The target is a plasmid mobilization protein from Salinibacter ruber.

Target sequence: MAKKDQQLTVRVSEEEKREIERRAGAAGRSVSRYLAEAGLSDDGQMEEEKRAELMEELGDILEELQAIGTNVNQIAYRLNARKPVPPEAVERAAEAVEQASDVVIEAIEEVA

Starting antibody Fv: VH: QVQLQQSDAELVKPGASVKISCKASGYTFTSYKMHWAKQKPEQGLEWIGYIYPEDGITKYNEKFKGKATLTADKSSSTAYMQLNSLTSEDSAVYFCKRGLFRHWGQGTTLTVSS VL: DIQMTQSPASLSVSVGETVTITCRASENVGIYVAWYQQKQGKSPQLLVYAARLLADGVPSRFSGSGSGTQYSLKINSLQSEDFGSYYCQHAKYTPLTFGGGTRLEIK

Computed backbone of the complex, before any changes:
Amino acid sequence: MAKKDQQLTVRVSEEEKREIERRAGAAGRSVSRYLAEAGLSDDGQMEEEKRAELMEELGDILEELQAIGTNVNQIAYRLNARKPVPPEAVERAAEAVEQASDVVIEAIEEVA
Amino acid sequence: QVQLQQSDAELVKPGASVKISCKASGYTFTSYKMHWAKQKPEQGLEWIGYIYPEDGITKYNEKFKGKATLTADKSSSTAYMQLNSLTSEDSAVYFCKRGLFRHWGQGTTLTVSS
Amino acid sequence: DIQMTQSPASLSVSVGETVTITCRASENVGIYVAWYQQKQGKSPQLLVYAARLLADGVPSRFSGSGSGTQYSLKINSLQSEDFGSYYCQHAKYTPLTFGGGTRLEIK
């Protein structure tokens, strides 16, 4: 490494300072080294973009699971009230659960 | 690594039956559905159905009920598709696929010719 | 059954061009869409899953988008290795139908 003769100065709150010091200590680094490594990481930007895409997709999966739950509750309500339930509604609810599970499993495999 | 090895190409006469195999390795065979698809020359793909090897439950595209029968052998980690009463319309490449998206077998070409 | 209407059926384009292929689902398929590339004589290869997520190992010039009933695969700055056939598929309810395909040819 070249000489460390340049300096960066950044203002932080007291809380931020304590947390940065804690993380640097946990990593076995000086604060200066910890911040330099974090700021120089190419993976930081790429990982954040991938994380944002995954978080958005997880949100969509959560919405799908909530819709499945609503449909299952309606089926249970009709059965408890001894009202007819179309057979395809039961089949569709079961398929929705299985397909959502398969998507989650395969998404995990793609990012692993 | 997930691998799906399908049986060799078949040349058969109309009216016969054929059984195409798909040997799986590199994952827990019983934990994933095995899907099958048909692709006629210069045409698109059609989903045939799946089998879940854990309990043998199958689902079929209505178009293929009576034509295709899906089975699985847990002990050999091999899925099978039997096609019955073959006609020239059954000439195609057939694929097995583990799960929804990524893992496809190499395909098995079936030619039905008089 | 859910149908996937894919267009165009074929394209003749030059290396370096940007291509968009579309699929319209006959009903809402949400995130349950995949895109595949298929070279002649080979099995389909996954490009995009869950409508928008790029499969591992696929170049960033590929992207998927869409929701509801309208979905697109975009290829920026086409490369010579991108010629072949492309298919969409939904995976929401059985039968898990495919689009009719798009043959991408060199001009």

All structures and binding effects described here are computed, and none is measured.

Round 1 makes two substitutions, H:Arg102Lys and L:Tyr49Leu (H: and L: mark the sequentially numbered heavy and light chains; target residues have no prefix). H:Arg102, in CDR-H3, forms a salt bridge with Glu110, while the framework residue L:Tyr49 rests against Ala107 and Glu110. Computed binding holds about level, so the starting design remains the template for further changes. Lysine keeps the bridge, and leucine covers the same patch plus Glu106, suggesting that each does its predecessor's job.

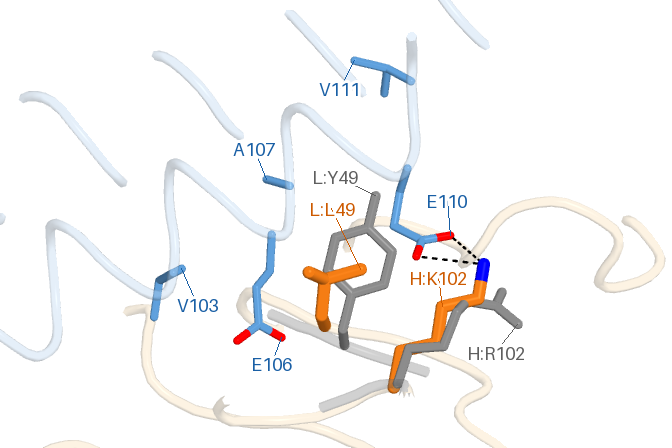
L:Tyr49Leu and H:Arg102Lys near Glu106, Ala107 and Glu110, with old side chains gray, new ones orange and target residues blue. Only one of the repeated predictions is pictured each time, with dashes for its possible hydrogen bonds; only those that persist from model to model count as bonds in the text.

Round 2 pairs H:Arg102Lys with L:Arg52Lys in CDR-L2, where the arginine bridges to Glu56, Glu57 and Asp60. The calculation has no real preference, and the template stays. L:Lys52 lets go of Glu57 but holds the other acids, so positive charge may matter more here than arginine's shape.

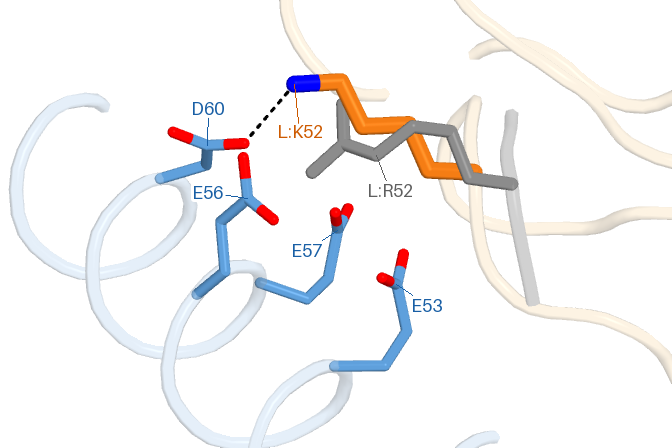
L:Arg52Lys beside Glu56, Glu57 and Asp60.

Round 3 combines H:Arg102Lys and L:Tyr49Leu with H:Ile57Val and L:Ala50Gly. H:Ile57 has no lasting target contact, and L:Ala50 leans on Glu57. Computed binding goes up, and all four substitutions enter the template. The glycine only grazes the target, while L:Ile31 reaches Val103 in place of L:Tyr32. Since the first pair was neutral, the added pair probably matters, perhaps because losing a methyl group lets the light chain settle differently.

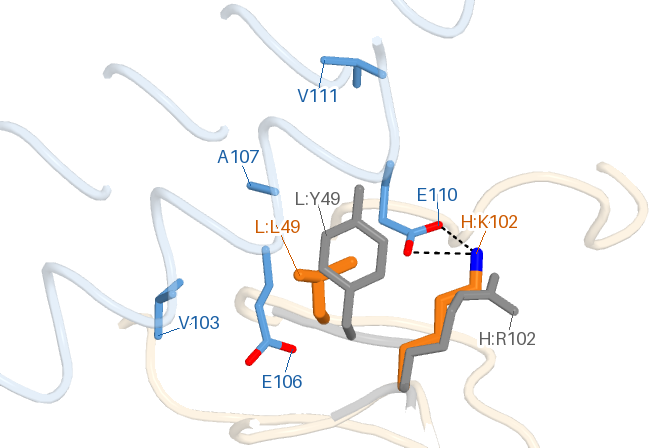
L:Tyr49Leu and H:Arg102Lys with Val103, Glu106, Ala107 and Glu110.

Round 4 tries L:Gly50Ala, beside Glu57 and Val103, and L:Tyr93Asp, replacing a CDR-L3 ring that lies against Arg92. The pair is strongly disfavored by the calculation. No reliable binding arrangement emerges. Alanine was tolerated earlier, which casts suspicion on the aspartate, whose charge might suit Arg92 but repel nearby Glu95.

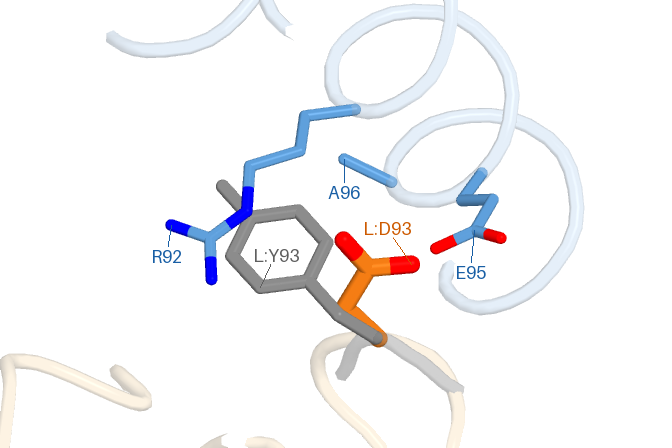
L:Tyr93Asp overlaid on the template's pose, near Arg92 and Glu95.

Round 5 changes that same partner of Arg92 alone, with L:Tyr93Gln. Computed binding goes down. Glutamine merely brushes Glu95 and Gln99, and the salt bridges from L:Glu27 to Arg92 and H:Lys59 to Glu95 disappear. The flat ring may help hold Arg92 in position.

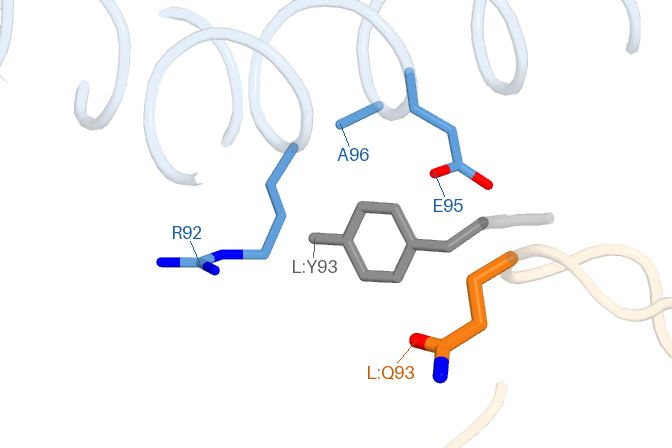
L:Tyr93Gln beside Arg92, Glu95 and Ala96.

Round 6 brings L:Ile31Val and L:Leu53Pro. The CDR-L1 isoleucine touches Asp60, Ile61, Glu64 and Val103; the CDR-L2 leucine touches Glu53, Ala107 and Val111. The calculation disfavors the result. Valine reaches only Glu57 and Asp60, and proline only Glu53 and Leu54, so thinner hydrophobic packing at either site is a plausible cause.

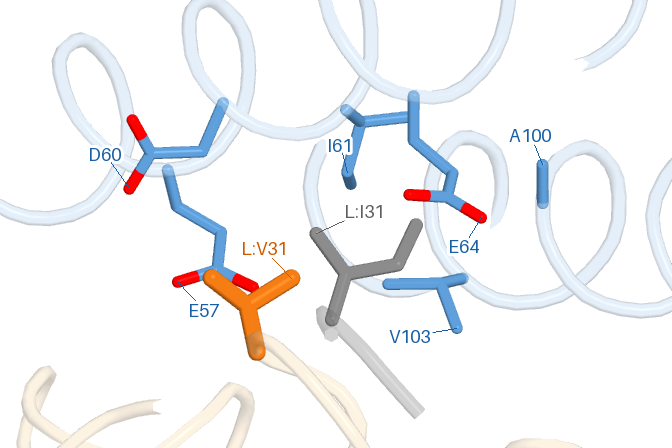
L:Ile31Val among Asp60, Ile61, Glu64 and Val103.

Round 7 makes H:Glu54Arg, at a CDR-H2 position with no steady partner. Computed binding rises, and the arginine joins the template. It has no steady partner either, and the only new contact is between L:Ile31 and Ala100. The contacts explain little, but reversing a negative charge may improve long-range attraction to this acidic surface.

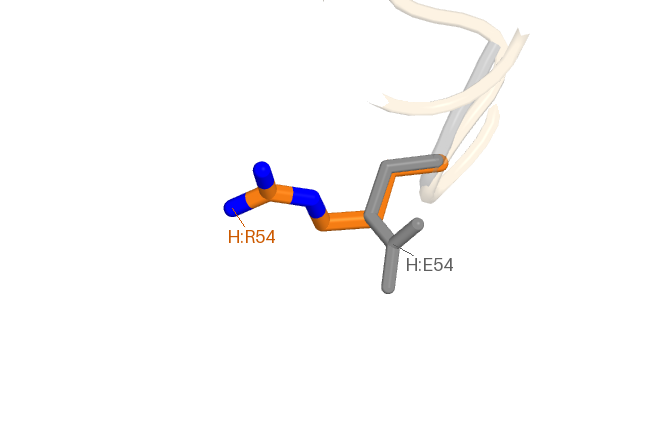
H:Glu54Arg, with no target residue close enough to draw.

Round 8 combines H:Tyr52Asp, H:Lys102Asp, L:Arg52Ser and L:Tyr93Arg. H:Tyr52 makes no lasting contact, H:Lys102 pairs with Glu110, L:Arg52 pairs with Glu56 and Asp60, and L:Tyr93 meets Arg92. Computed binding drops steeply. The complex cannot be placed with confidence, but removing positive charges while adding acids probably suits this target poorly.

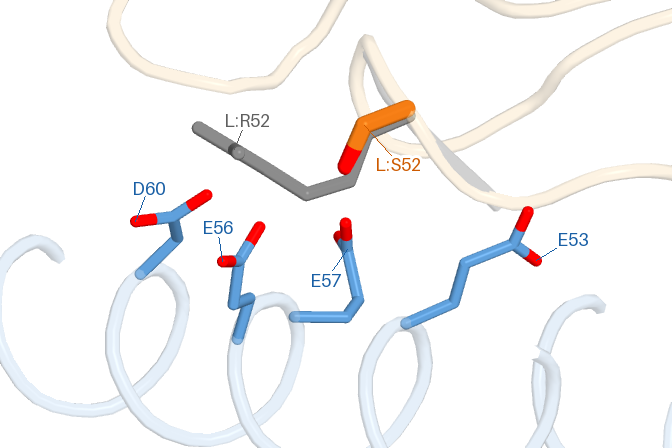
L:Arg52Ser overlaid on the template's pose, facing Glu56, Glu57 and Asp60.

Round 9 introduces L:Val33Leu, at a site without steady target contact, and L:Leu96Phe, where the CDR-L3 leucine skims Gln99. The calculation favors the pair, and both are carried forward. Phenylalanine now packs against Gln99, whose hydrogen bond to the binder's backbone moves from L:Ala91 to L:Lys92. The larger ring plausibly fills a gap, though L:Leu33 may contribute indirectly.

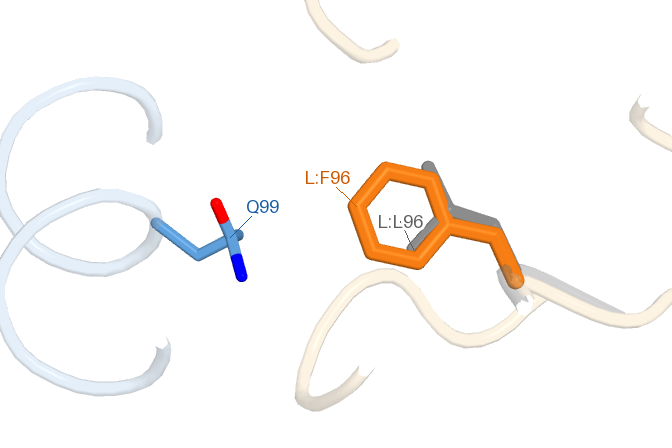
L:Leu96Phe next to Gln99.

Round 10 tests H:Phe101Tyr, L:Arg52Lys, L:Leu54Trp and L:Tyr93Asp. H:Phe101 touches Val103, L:Arg52 bridges to Glu56 and Asp60, the L:Leu54 backbone bonds to Lys50 and Glu53, and L:Tyr93 lies on Arg92. This set is heavily disfavored by the calculation. Lysine keeps the bridges, but the other three positions lose those interactions, and H:Tyr101 also lacks the earlier backbone bond to Glu106. Any of those three could be responsible.

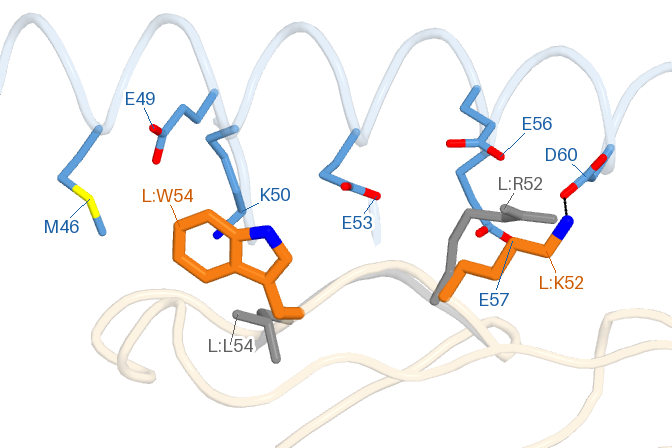
L:Arg52Lys and L:Leu54Trp near Lys50, Glu53, Glu56 and Asp60.

Round 11 makes only H:Phe101Ile, replacing the CDR-H3 ring that sits on Val103. Computed binding falls sharply. Isoleucine preserves the backbone bond to Glu106, but neither it nor H:Leu100 now packs against Val103. Hydrophobicity alone seems insufficient, and phenylalanine's shape may be what seats this loop.

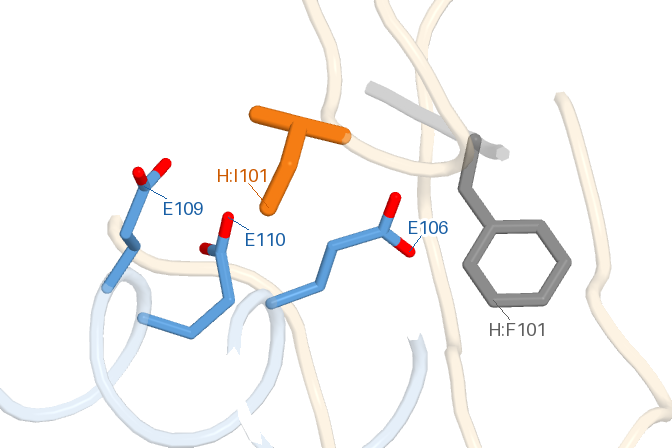
H:Phe101Ile near Glu106, Glu109 and Glu110, with the template overlaid on the new pose.

Round 12 applies H:Tyr32Phe, H:Lys33Gly, L:Tyr32Val and L:Lys92Val. H:Tyr32 hydrogen-bonds to Glu109, H:Lys33 bridges to Glu98 and Asp102, L:Tyr32 bonds to Glu64 and the Ala96 backbone, and the L:Lys92 backbone bonds to Gln99. The calculation strongly disfavors the variant and finds no dependable pose. Stripping away both hydroxyls and both charges likely leaves too few partners for the target's acids.

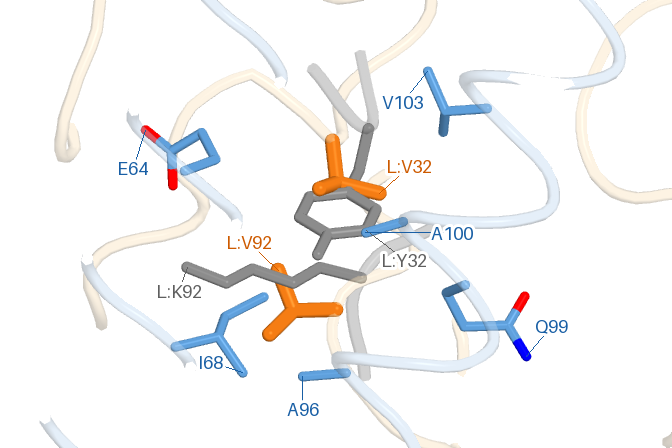
L:Tyr32Val and L:Lys92Val with Glu64, Ala96 and Gln99.

Round 13 couples L:Leu49Tyr, over Glu106, Ala107 and Glu110, with L:Ala91Ser, in faint contact with Gln99. Computed binding goes down a long way. Both positions keep their partners, yet H:Leu100 loses its hold on Val103 and Glu106, and H:Lys33 its bridge to Asp102. Tyrosine and leucine looked interchangeable in round 1, so either the serine or the changed surroundings may account for the difference.

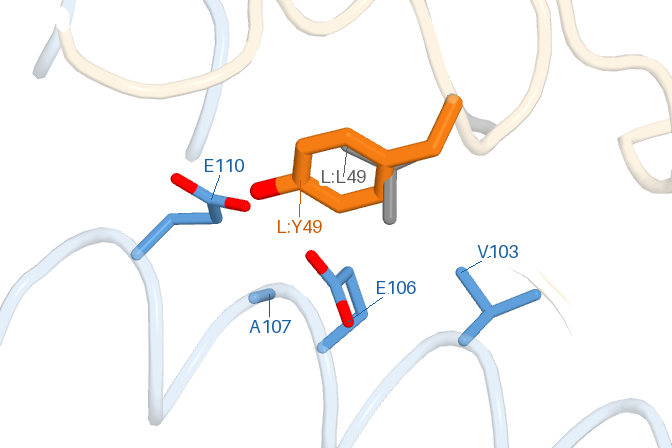
L:Leu49Tyr beside Glu106, Ala107 and Glu110.

Round 14 alters four salt-bridging residues through H:Lys33Leu (at Glu98 and Asp102), H:Lys102Tyr (at Glu110), L:Glu27Trp (at Arg92) and L:Arg52Lys (at Glu56 and Asp60). The result is a large fall in computed binding, with no trustworthy model of the complex. L:Arg52Lys was tolerated in round 2, making the three lost charges the likelier cause.

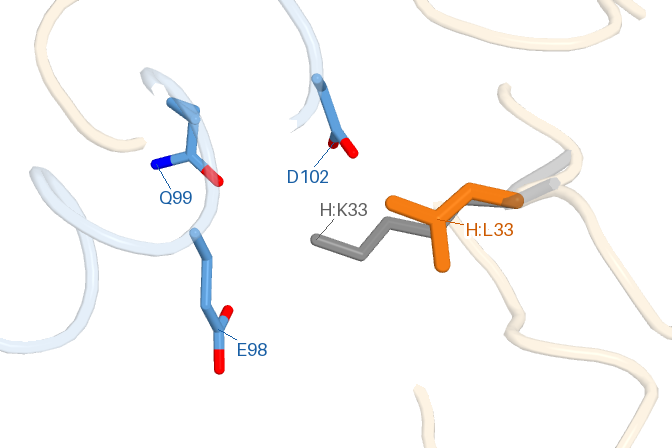
H:Lys33Leu overlaid on the template's pose, near Glu98 and Asp102.

Round 15 makes L:Leu33Val and L:Ala51Ser, at sites lacking steady contacts, along with L:Leu49Tyr by Ala107 and L:Tyr93Leu by Arg92. The combination is strongly disfavored by the calculation. L:Leu93 leaves Arg92, and the heavy-chain losses of round 13 recur. Both variants carry L:Tyr49, hinting that its bulk fits this template poorly, although neither isolates it.

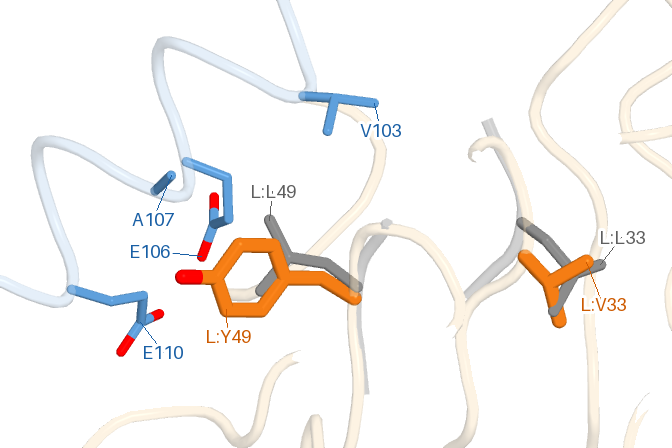
L:Leu49Tyr and L:Leu33Val with Val103, Glu106, Ala107 and Glu110.

Round 16 combines H:Tyr32Val, H:Leu100Tyr, L:Ile31Val and L:Tyr32Arg. H:Tyr32 covers Ile105 and Glu109, H:Leu100 lies on Asp102 and Val103, and both light-chain residues reach from Glu64 to Ala100. Computed binding plunges, and the pose becomes uncertain. Resizing so many packing side chains probably spoils the fit, despite the added positive charge.

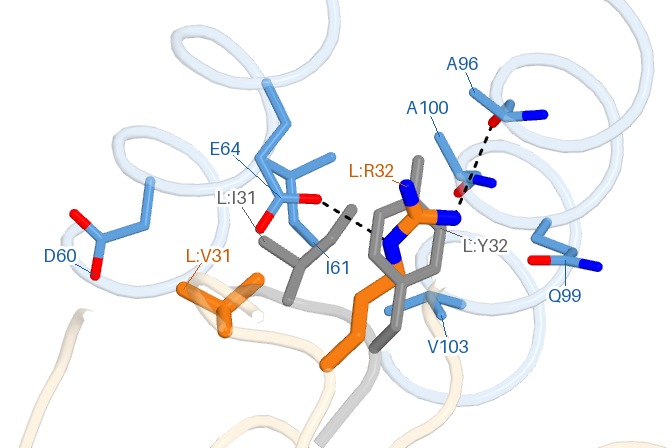
L:Tyr32Arg and L:Ile31Val among Ile61, Glu64, Gln99 and Ala100.

Round 17 tries L:Ile31Glu, L:Leu49Arg, L:Asp56Ser and L:Tyr93Arg. L:Ile31 nestles by Ile61 and Val103, L:Leu49 covers Ala107, the L:Asp56 backbone bonds to Glu110, and L:Tyr93 meets Arg92. The calculation disfavors this by a wide margin and yields no convincing complex. Like charges may be to blame, since the glutamate would face Asp60 and Glu64, and L:Arg93 would face Arg92.

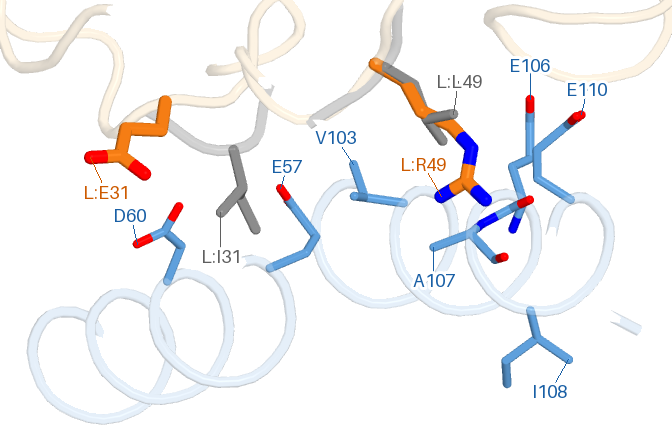
L:Leu49Arg and L:Ile31Glu overlaid on the template's pose, near Asp60, Val103 and Ala107.

The best design overall is the template from round 9, with computed binding far above that of the start. It carries H:Glu54Arg, H:Ile57Val, H:Arg102Lys, L:Val33Leu, L:Tyr49Leu, L:Ala50Gly and L:Leu96Phe, and its interface is predicted with confidence.

Final design: VH: QVQLQQSDAELVKPGASVKISCKASGYTFTSYKMHWAKQKPEQGLEWIGYIYPRDGVTKYNEKFKGKATLTADKSSSTAYMQLNSLTSEDSAVYFCKRGLFKHWGQGTTLTVSS VL: DIQMTQSPASLSVSVGETVTITCRASENVGIYLAWYQQKQGKSPQLLVLGARLLADGVPSRFSGSGSGTQYSLKINSLQSEDFGSYYCQHAKYTPFTFGGGTRLEIK

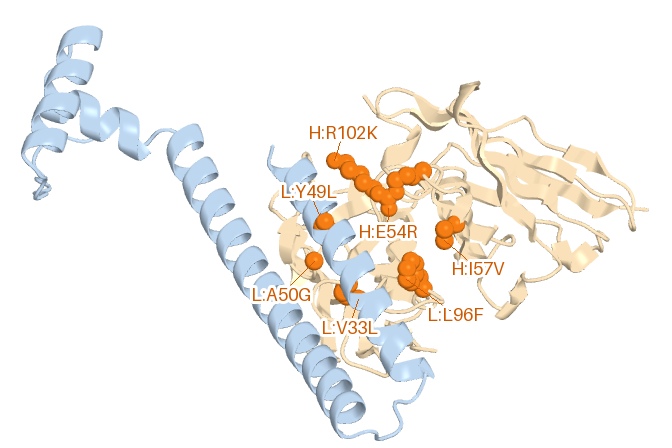
The whole final complex, with the target pale blue, the binder pale orange and side chains that differ from the start as orange spheres.

The predictions favor a binder that meets this target's acidic helices with positive charge: H:Lys33 at Glu98 and Asp102, H:Lys59 at Glu95, H:Arg98 at Glu109, and either lysine or arginine at H:102 and L:52. Arginine is preferred to glutamate at H:54 even without direct contact. The basic Arg92 is met instead by L:Glu27 and the ring of L:Tyr93.

Around Ile61, Ala100, Val103 and Ala107, they favor closely fitted nonpolar side chains, most clearly H:Phe101, together with H:Leu100, L:Ile31, L:Leu49 and L:Leu53. Tyrosines at H:32 and L:32 supply both packing and hydrogen bonds, while the small L:Gly50 and the aromatic L:Phe96 belong to favored combinations. The predictions argue against removing salt bridges, adding acids, putting charges into the nonpolar patch, or giving up the rings of H:Phe101 and L:Tyr93.